Fitting a helical minibinder to a NERD domain protein

A binder for this site has to deal with mixed chemistry. The target's helices expose greasy valine, leucine and isoleucine side chains among polar and charged neighbours. Covering a greasy patch usually pays, but covering a polar group without replacing the water it loses carries a cost.

The target is a NERD domain-containing protein from Psychromonas sp. Urea-02u-13, and the sequence used may be just one domain of it: MIIKDAFIEMQSRYLKILNNYYPAHESTGFTERNLTNNFVASMEKIIGNNCISWFEAPITDKESLHVDAIIFDLSSKTLFIIEAKRLKSVSNLGSVRDDIVRMHTKNYISKLEDELIDIQINKRFAIVLADVWTENDATKNIYKNWPKCIAGEDFYYSDKLGFESVNRENEWKRKYNILIAVDEIKI

The starting design is a 69-residue minibinder: GLAEEAARMDRLQLFVLQMALYGALFGVQNDKSMSPEDRARQVSELEDAIAIVEAQQRIVAAEEERRRQ

Modelled complex:
């Protein structure tokens, strides 16, 4: 499955970062934009040349309303809508749920689709990307209970990947984990 | 009750309700200030509500699948 392959590729990209680079600041070095960028790059690698992607894609005429990214696979006519969140506490899970609701909302999706010129859409997926540093009981419980901490087990695809294979000198980075939850949008 | 309300909901409304119930369940399970007795009772009530909502979600999903065929 393309999404699973991309998530595994995303892990490979993050492993290289964790072993060879670390921004000078603890929490500020890892951003939602990096989650989105690394996943989109991984999707493009797996899909190949016949796709488009757009970051911060507008969804209404209102200036502040956008999704973190879209990918459209031109061969299969499949739209991927991507939102990313960093999970530092239980309260961040509310934001994840809000993102999921927005991605399933007809007006939200319809505006994105109207910008695709002369293209039929066969399938639509809502993709939530997240990361978590398992530093305390709350973040450990988020990781342990993903995706049940946000919804049931009925996601099209969900997964979590850690970094146990980081080099010994980077052992403390094993607390970093990436998470995914994917739902098929059926309108 | 809840079963009657859920039966009137569409797929998105049920998903929103399901997420709210799982969020509440996760919150209760992580609330260290709650007595074990109160926690057990609230967990049981939330699990019962989730079962009702998920049963209705399966009905709606089956109906949608039939309409697509």
């Amino acid at each position: 499955m393309i999404i699973k392959d991309a998530f595994i590729e995303m892990q490979s990209r993050y492993l290289k970062i964790l072993n060879n680079y670390y921004p000078a600041h603890e929490s500020t070095g890892f951003t939602e934009r990096n989650l989105t960028n690394n996943f989109v790059a991984s999707m493009e690698k797996i899909i190949g040349n016949n796709c488009i992607s757009w970051f911060e894609a507008p969804i209404t005429d209102k200036e502040s309303l956008h999704v973190d990214a879209i990918i459209f696979d031109l061969s299969s006519k499949t739209l991927f809508i991507i939102e990313a969140k960093r999970l530092k506490s239980v309260s961040n899970l509310g934001s994840v749920r809000d993102d999921i609701v927005r991605m399933h909302t007809k007006n939200y999706i319809s505006k994105l689709e109207d910008e695709l010129i002369d293209i039929q859409i066969n399938k639509r997926f809502a993709i939530v990307l997240a990361d978590v540093w398992t530093e305390n009981d709350a973040t450990k419980n988020i990781y342990k209970n993903w995706p049940k901490c946000i919804a049931g087990e009925d996601f099209y695809y969900s997964d979590k990947l850690g970094f146990e294979s980081v080099n010994r000198e980077n052992e403390w980075k094993r607390k970093y984990n990436i998470l995914i939850a994917v739902d098929e949008i059926k309108i | 009750g809840l079963a009657e309300e859920a039966a009137r909901m569409d797929r998105l409304q049920l998903f929103v309700l399901q997420m709210a119930l799982y969020g509440a369940l996760f919150g209760v399970q992580n609330d260290k200030s709650m007595s074990p007795e109160d926690r057990a009772r609230q967990v049981s009530e939330l699990e019962d509500a989730i079962a009702i909502v998920e049963a209705q979600q399966r009905i709606v999903a089956a109906e949608e699948e039939r309409r697509r065929q």

All structures and effects described here are computed predictions, not measurements. Each candidate is built from, and compared with, the best design so far, called the baseline.

Q: What happens with p.Gly23Tyr, in the binder's second helix?

A: The edit is predicted to weaken binding greatly. Gly23 only grazes the target's Arg97 and Cys149, and with tyrosine there the binder cannot be placed with confidence. Glycine has no side chain, so a likely reading is that the helix lies too close to the target here to admit a ring.

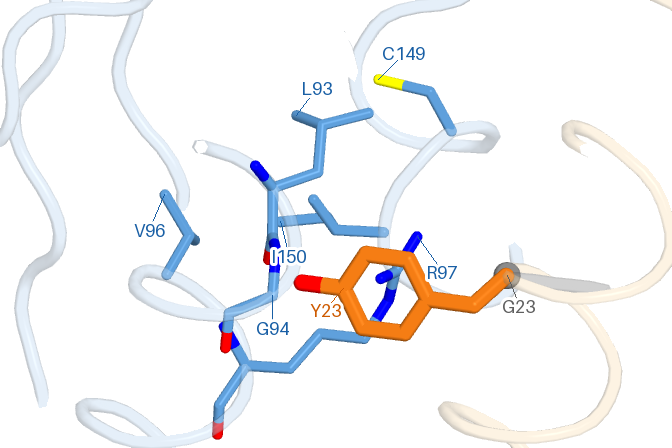
The p.Gly23Tyr edit overlaid on the baseline pose, with the old residue in gray, the new in orange, and target residues including Arg97 and Cys149 in blue. The close-ups each come from a single predicted structure, whose polar contacts are dashed; a bond that most other predictions lack is treated as absent in the text.

Q: How does p.Arg11Ser fare, earlier in the same helix?

A: The modelled interface deteriorates sharply. The binder's Arg11 makes only a glancing contact with the target's Lys186, yet the serine version has no reliable pose. That contact does not explain the loss, although serine's weaker preference for helices could contribute.

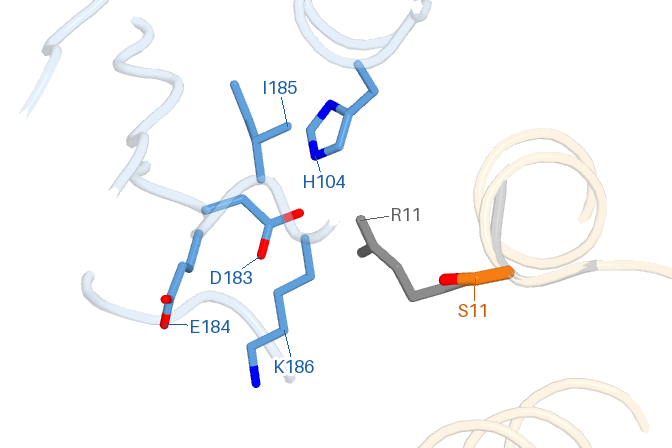
The p.Arg11Ser edit laid onto the baseline pose, near the target's His104 and Lys186.

Q: And p.Gly23Leu?

A: The predicted effect is strongly negative. Where Gly23 brushed the target's Arg97 and Cys149, leucine leaves the binder's placement uncertain. An aliphatic and an aromatic side chain now give the same result, which points to lack of room.

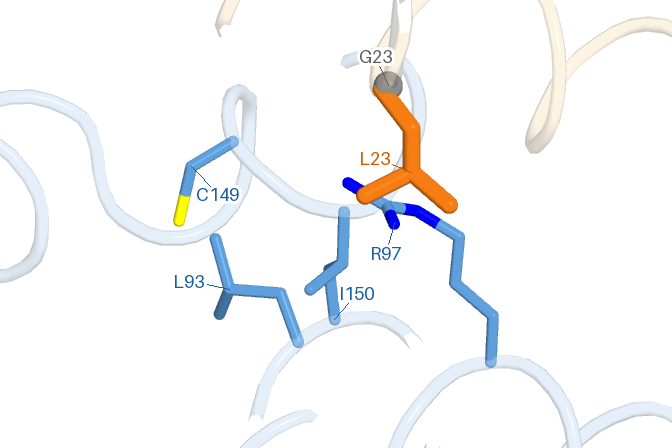
The p.Gly23Leu edit superimposed on the baseline pose, beside the target's Leu93, Arg97 and Cys149.

Q: What does p.Phe26Tyr do?

A: It is predicted to weaken binding. Phe26, on the binder's second helix, nestles among the target's Val90, Leu93, Asn141, Ile142, Asn145 and Cys149, while tyrosine yields no dependable arrangement. The only addition is a hydroxyl, which may be crowded or lack a hydrogen-bond partner in this partly greasy pocket.

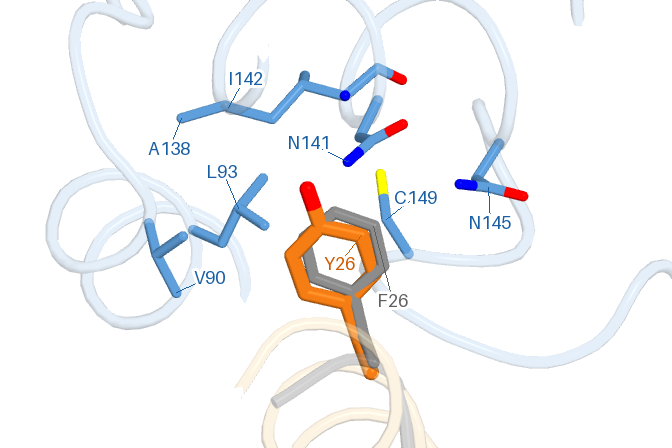
The p.Phe26Tyr edit with the target's Val90, Leu93, Asn141, Ile142, Asn145 and Cys149.

Q: What about p.Asn30His, a turn further along?

A: The modelled interface improves. The binder's Asn30 forms a hydrogen bond with the target's Asn141, whereas histidine rests against that residue. Its flat, polar ring may suit the pocket's polar rim well enough to make up for the lost bond. His30 joins the baseline.

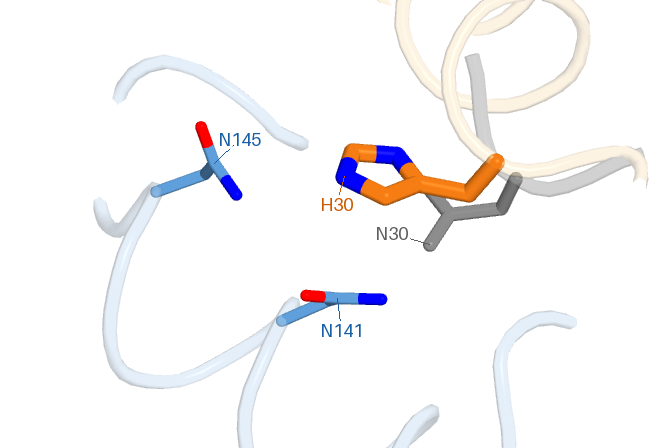
The p.Asn30His edit next to the target's Asn141 and Asn145.

Q: How do p.Tyr22Lys and p.His30Lys behave together?

A: The predicted effect is large and negative. In the binder's second helix, Tyr22 lies against the target's Lys148, Ala151 and Gly152, and His30 against Asn141. With both rings gone, no trustworthy pose emerges. A flexible, charged lysine seems a poor substitute for a flat ring beside Lys148, but either edit could be responsible.

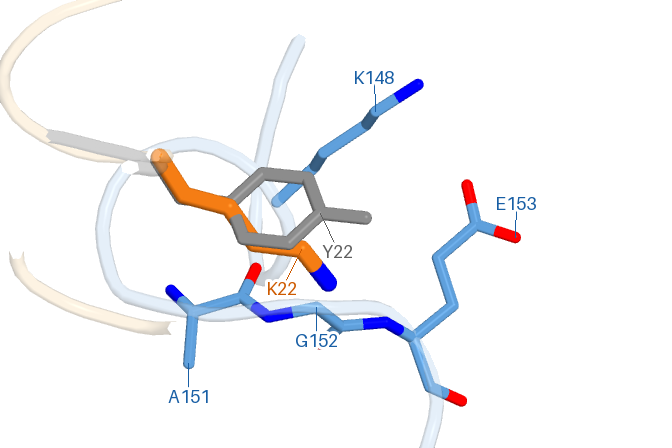
The p.Tyr22Lys edit overlaid on the baseline pose, near the target's Lys148, Ala151 and Gly152.

Q: What comes of p.Phe15Leu, also in the second helix?

A: It is predicted to strengthen binding. The binder's Phe15 touches the target's Ile100 and His104, and leucine keeps only the His104 contact. Elsewhere, a like-charge approach between the binder's Arg11 and the target's Lys186 disappears. The smaller greasy side chain may let the helix settle more comfortably. Leu15 is carried forward.

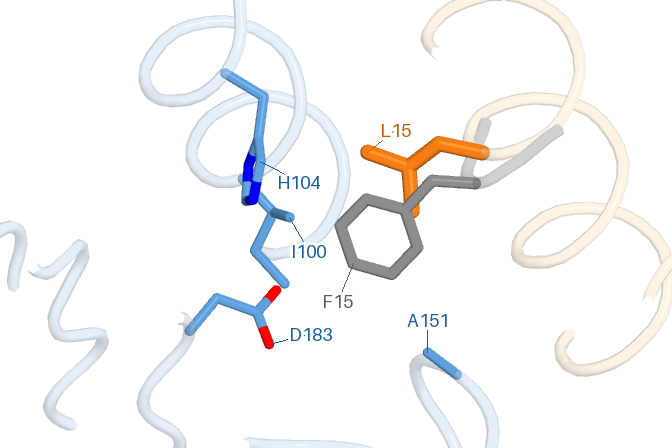
The p.Phe15Leu edit beside the target's Ile100 and His104.

Q: What is the effect of p.Phe26Leu with p.Arg68Lys?

A: The modelled interface deteriorates badly. Phe26 fills the target pocket around Leu93 and Ile142, and Arg68, near the end of the binder's third helix, leans on the target's Lys186. The candidate has no convincing placement. Leucine may underfill the pocket, though the accompanying edit prevents a firm attribution.

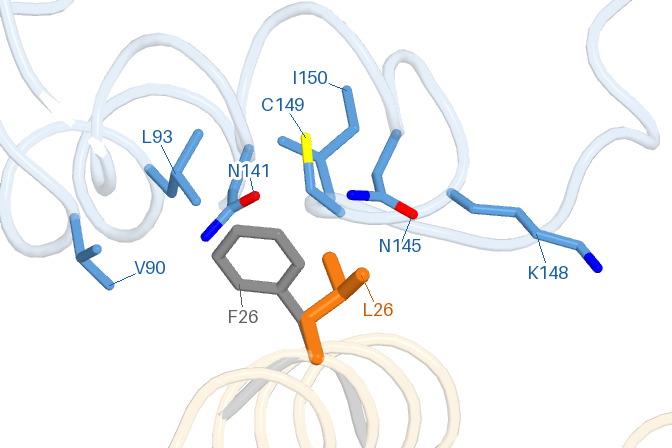
The p.Phe26Leu edit laid onto the baseline pose, among the target's Val90, Leu93, Asn141 and Cys149.

Q: What about pairing p.Tyr22Trp with p.Arg68Phe?

A: The pair is predicted to weaken binding severely. In this baseline the binder's Tyr22 covers the target's Ala151 and Gly152, and Arg68 meets Lys186. After the edits, the pose is unresolved. Tryptophan may be too bulky, or phenylalanine may suit the charged surroundings poorly, and this candidate cannot separate the two.

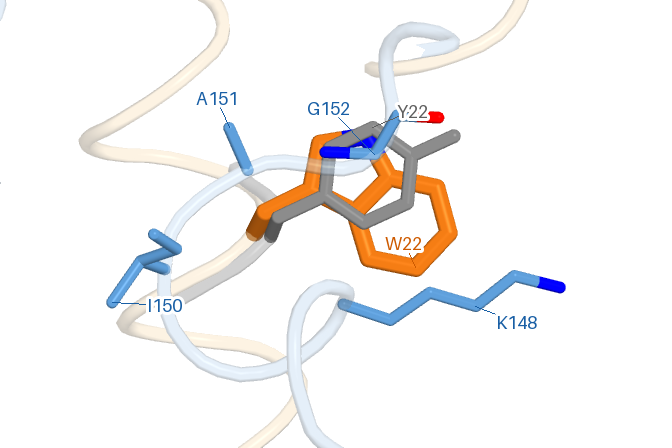
The p.Tyr22Trp edit with the target's Lys148, Ala151 and Gly152.

Q: How does p.Tyr22Met do on its own?

A: The predicted effect is heavily negative. The binder's Tyr22 lies on the target's Ala151 and Gly152, but methionine gives no reliable pose. Greasiness alone appears insufficient. Such small target residues leave the backbone exposed, and a rigid, flat ring plausibly covers it better than a flexible chain.

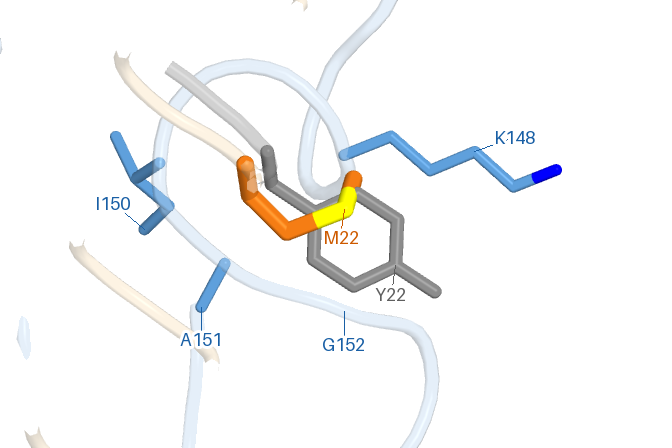
The p.Tyr22Met edit near the target's Lys148, Ala151 and Gly152.

Q: What follows from p.Gln18Lys together with p.Asp48Ser?

A: The modelled interface improves greatly. Gln18, in the binder's second helix, only skims the target's Ala151 and Gly152, whereas lysine settles against Ala151. The binder's Met19 also gains contact with the target's Val101. Position 48, in the third helix, makes no lasting target contact before or after.

Lysine's long hydrocarbon stem can pack while its charged tip stays in water. Both edits also make the binder more positive, which might suit acidic target residues such as Asp154. Neither is tested alone, so the credit belongs to the pair, and both enter the baseline.

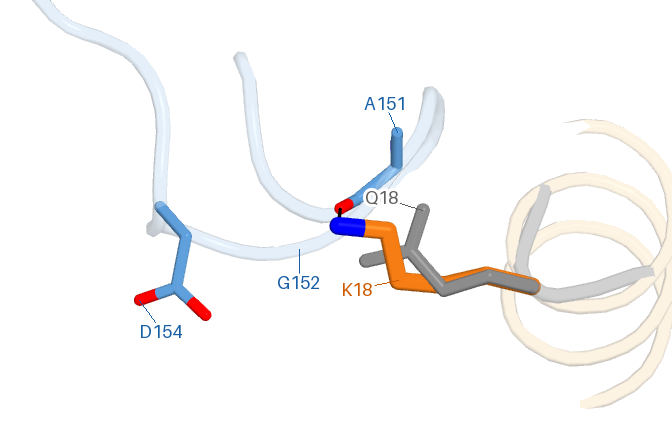
The p.Gln18Lys edit beside the target's Ala151, Gly152 and Asp154.

Q: What happens when p.His30Asn restores the original residue?

A: The predicted effect is about neutral. The binder's His30 rests on the target's Asn141, and asparagine now both packs against it and hydrogen-bonds to it. Histidine's earlier advantage therefore seems to depend on the rest of the design. The baseline keeps His30.

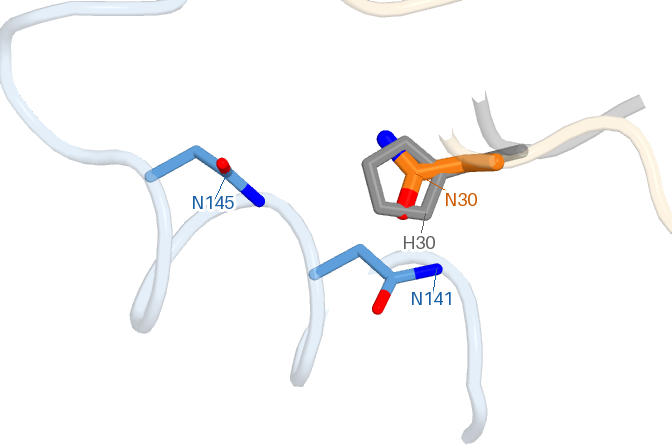
The p.His30Asn edit with the target's Asn141 and Asn145.

Q: And p.Leu15Ser?

A: It is predicted to weaken binding dramatically. The binder's Leu15 sits against the target's His104, and with serine the docking becomes uncertain. Alongside the phenylalanine result, this suggests that the position wants a medium-sized greasy side chain, with serine too short and polar to serve.

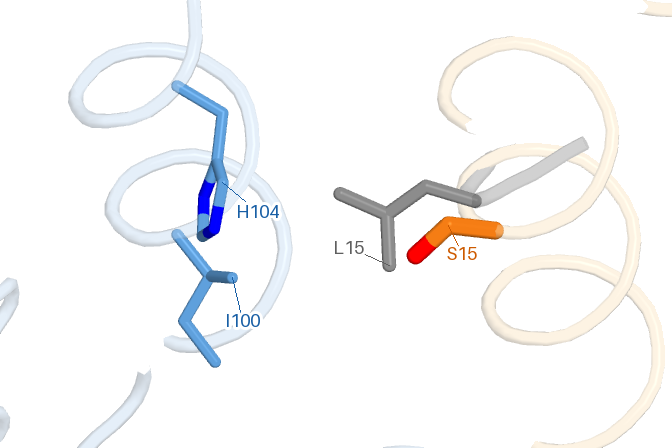
The p.Leu15Ser edit near the target's Ile100 and His104.

Q: What does p.Lys32His do, in the loop after the second helix?

A: The modelled interface is essentially as good as before. The binder's Lys32 forms a salt bridge with the target's Asp137, while histidine has no persistent target contact. The bridge appears dispensable, perhaps because water competes for both charges at the edge of the site. Lys32 stays.

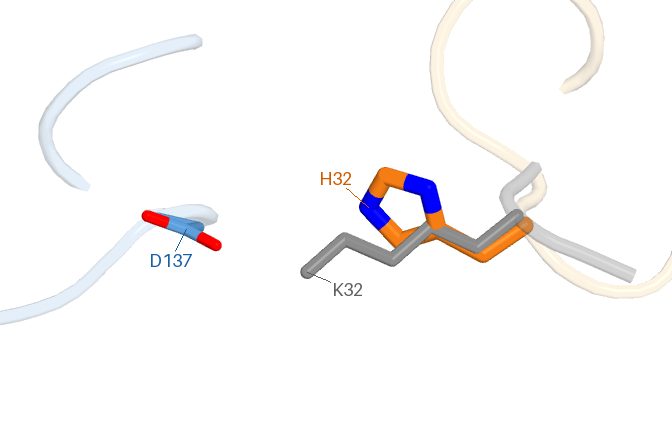
The p.Lys32His edit and the target's Asp137.

Q: How do p.Tyr22Gln and p.Lys32Arg fare as a pair?

A: The predicted effect is sharply negative. The baseline sets Tyr22 against the target's Lys148, Ala151 and Gly152 and pairs Lys32 with Asp137, but the candidate finds no credible pose. Arginine keeps the positive charge, and position 22 has proved sensitive alone, so losing tyrosine is the likelier cause, though unproven.

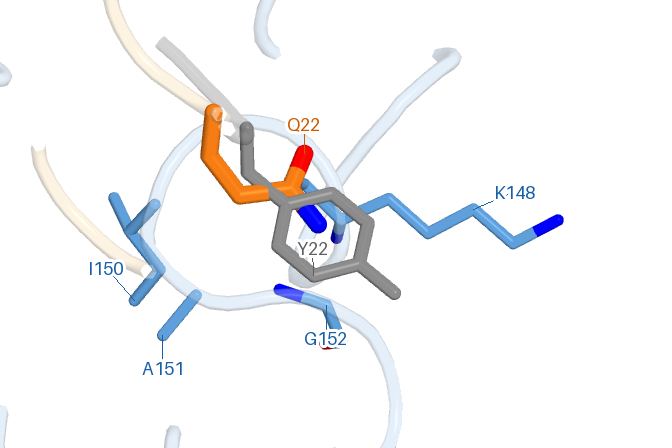
The p.Tyr22Gln edit beside the target's Lys148, Ala151 and Gly152.

Q: What about p.Met19Arg with p.Lys32Arg?

A: The modelled interface deteriorates steeply. Met19, in the middle of the binder's second helix, lies among the target's Arg97, Ile100, Val101 and Ala151, while Lys32 reaches Asp137. With both changed, the binder's position is in doubt. Arginine at 19 would push a positive charge into a greasy patch next to Arg97, a plausible cause, but p.Lys32Arg is never tested alone. The baseline stands.

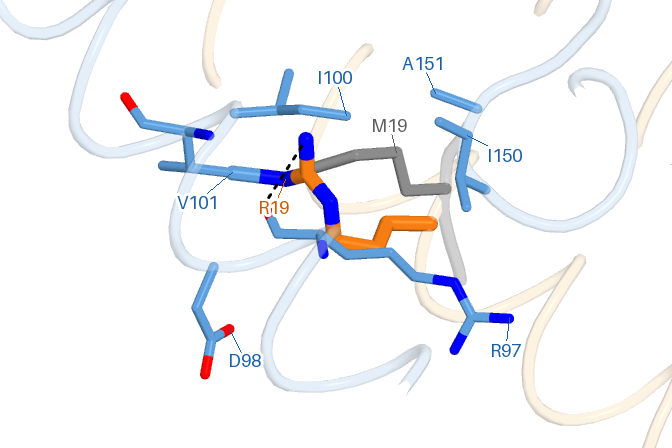
The p.Met19Arg edit among the target's Arg97, Ile100, Val101 and Ala151.

The best design overall carries p.Phe15Leu, p.Gln18Lys, p.Asn30His and p.Asp48Ser. It has a confidently modelled interface and is predicted to bind far better than the starting design.

Its sequence is: GLAEEAARMDRLQLLVLKMALYGALFGVQHDKSMSPEDRARQVSELESAIAIVEAQQRIVAAEEERRRQ

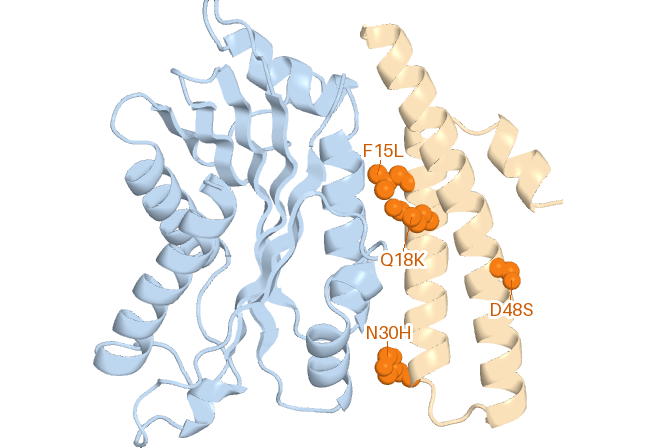
The whole final complex, with the target in pale blue, the binder in pale orange and the side chains that differ from the start as orange spheres.

For this target, the predictions favor one closely fitted, largely greasy helix face. At its core, the binder's Phe26 fills the pocket around the target's Leu93 and Ile142, Tyr22 lies flat over Ala151 and Gly152, and Met19 covers Ile100 and Val101. Gly23 appears to let that helix approach closely. Position 15 does best with leucine against the target's His104, supported by the unedited Leu12 and Val16. Arg11 is worth keeping, and in the final model it hydrogen-bonds to the backbone of His104.

Around that core, the predictions favor the binder's Lys18 and Ser48 as a pair, accept histidine or asparagine at 30, and tolerate histidine in place of Lys32. They argue against bulk at 23, an added hydroxyl at 26, serine at 11 or 15, and methionine at 22. Other replacements for Tyr22, leucine at 26 and arginine at 19 also look risky, although that evidence comes only from paired edits.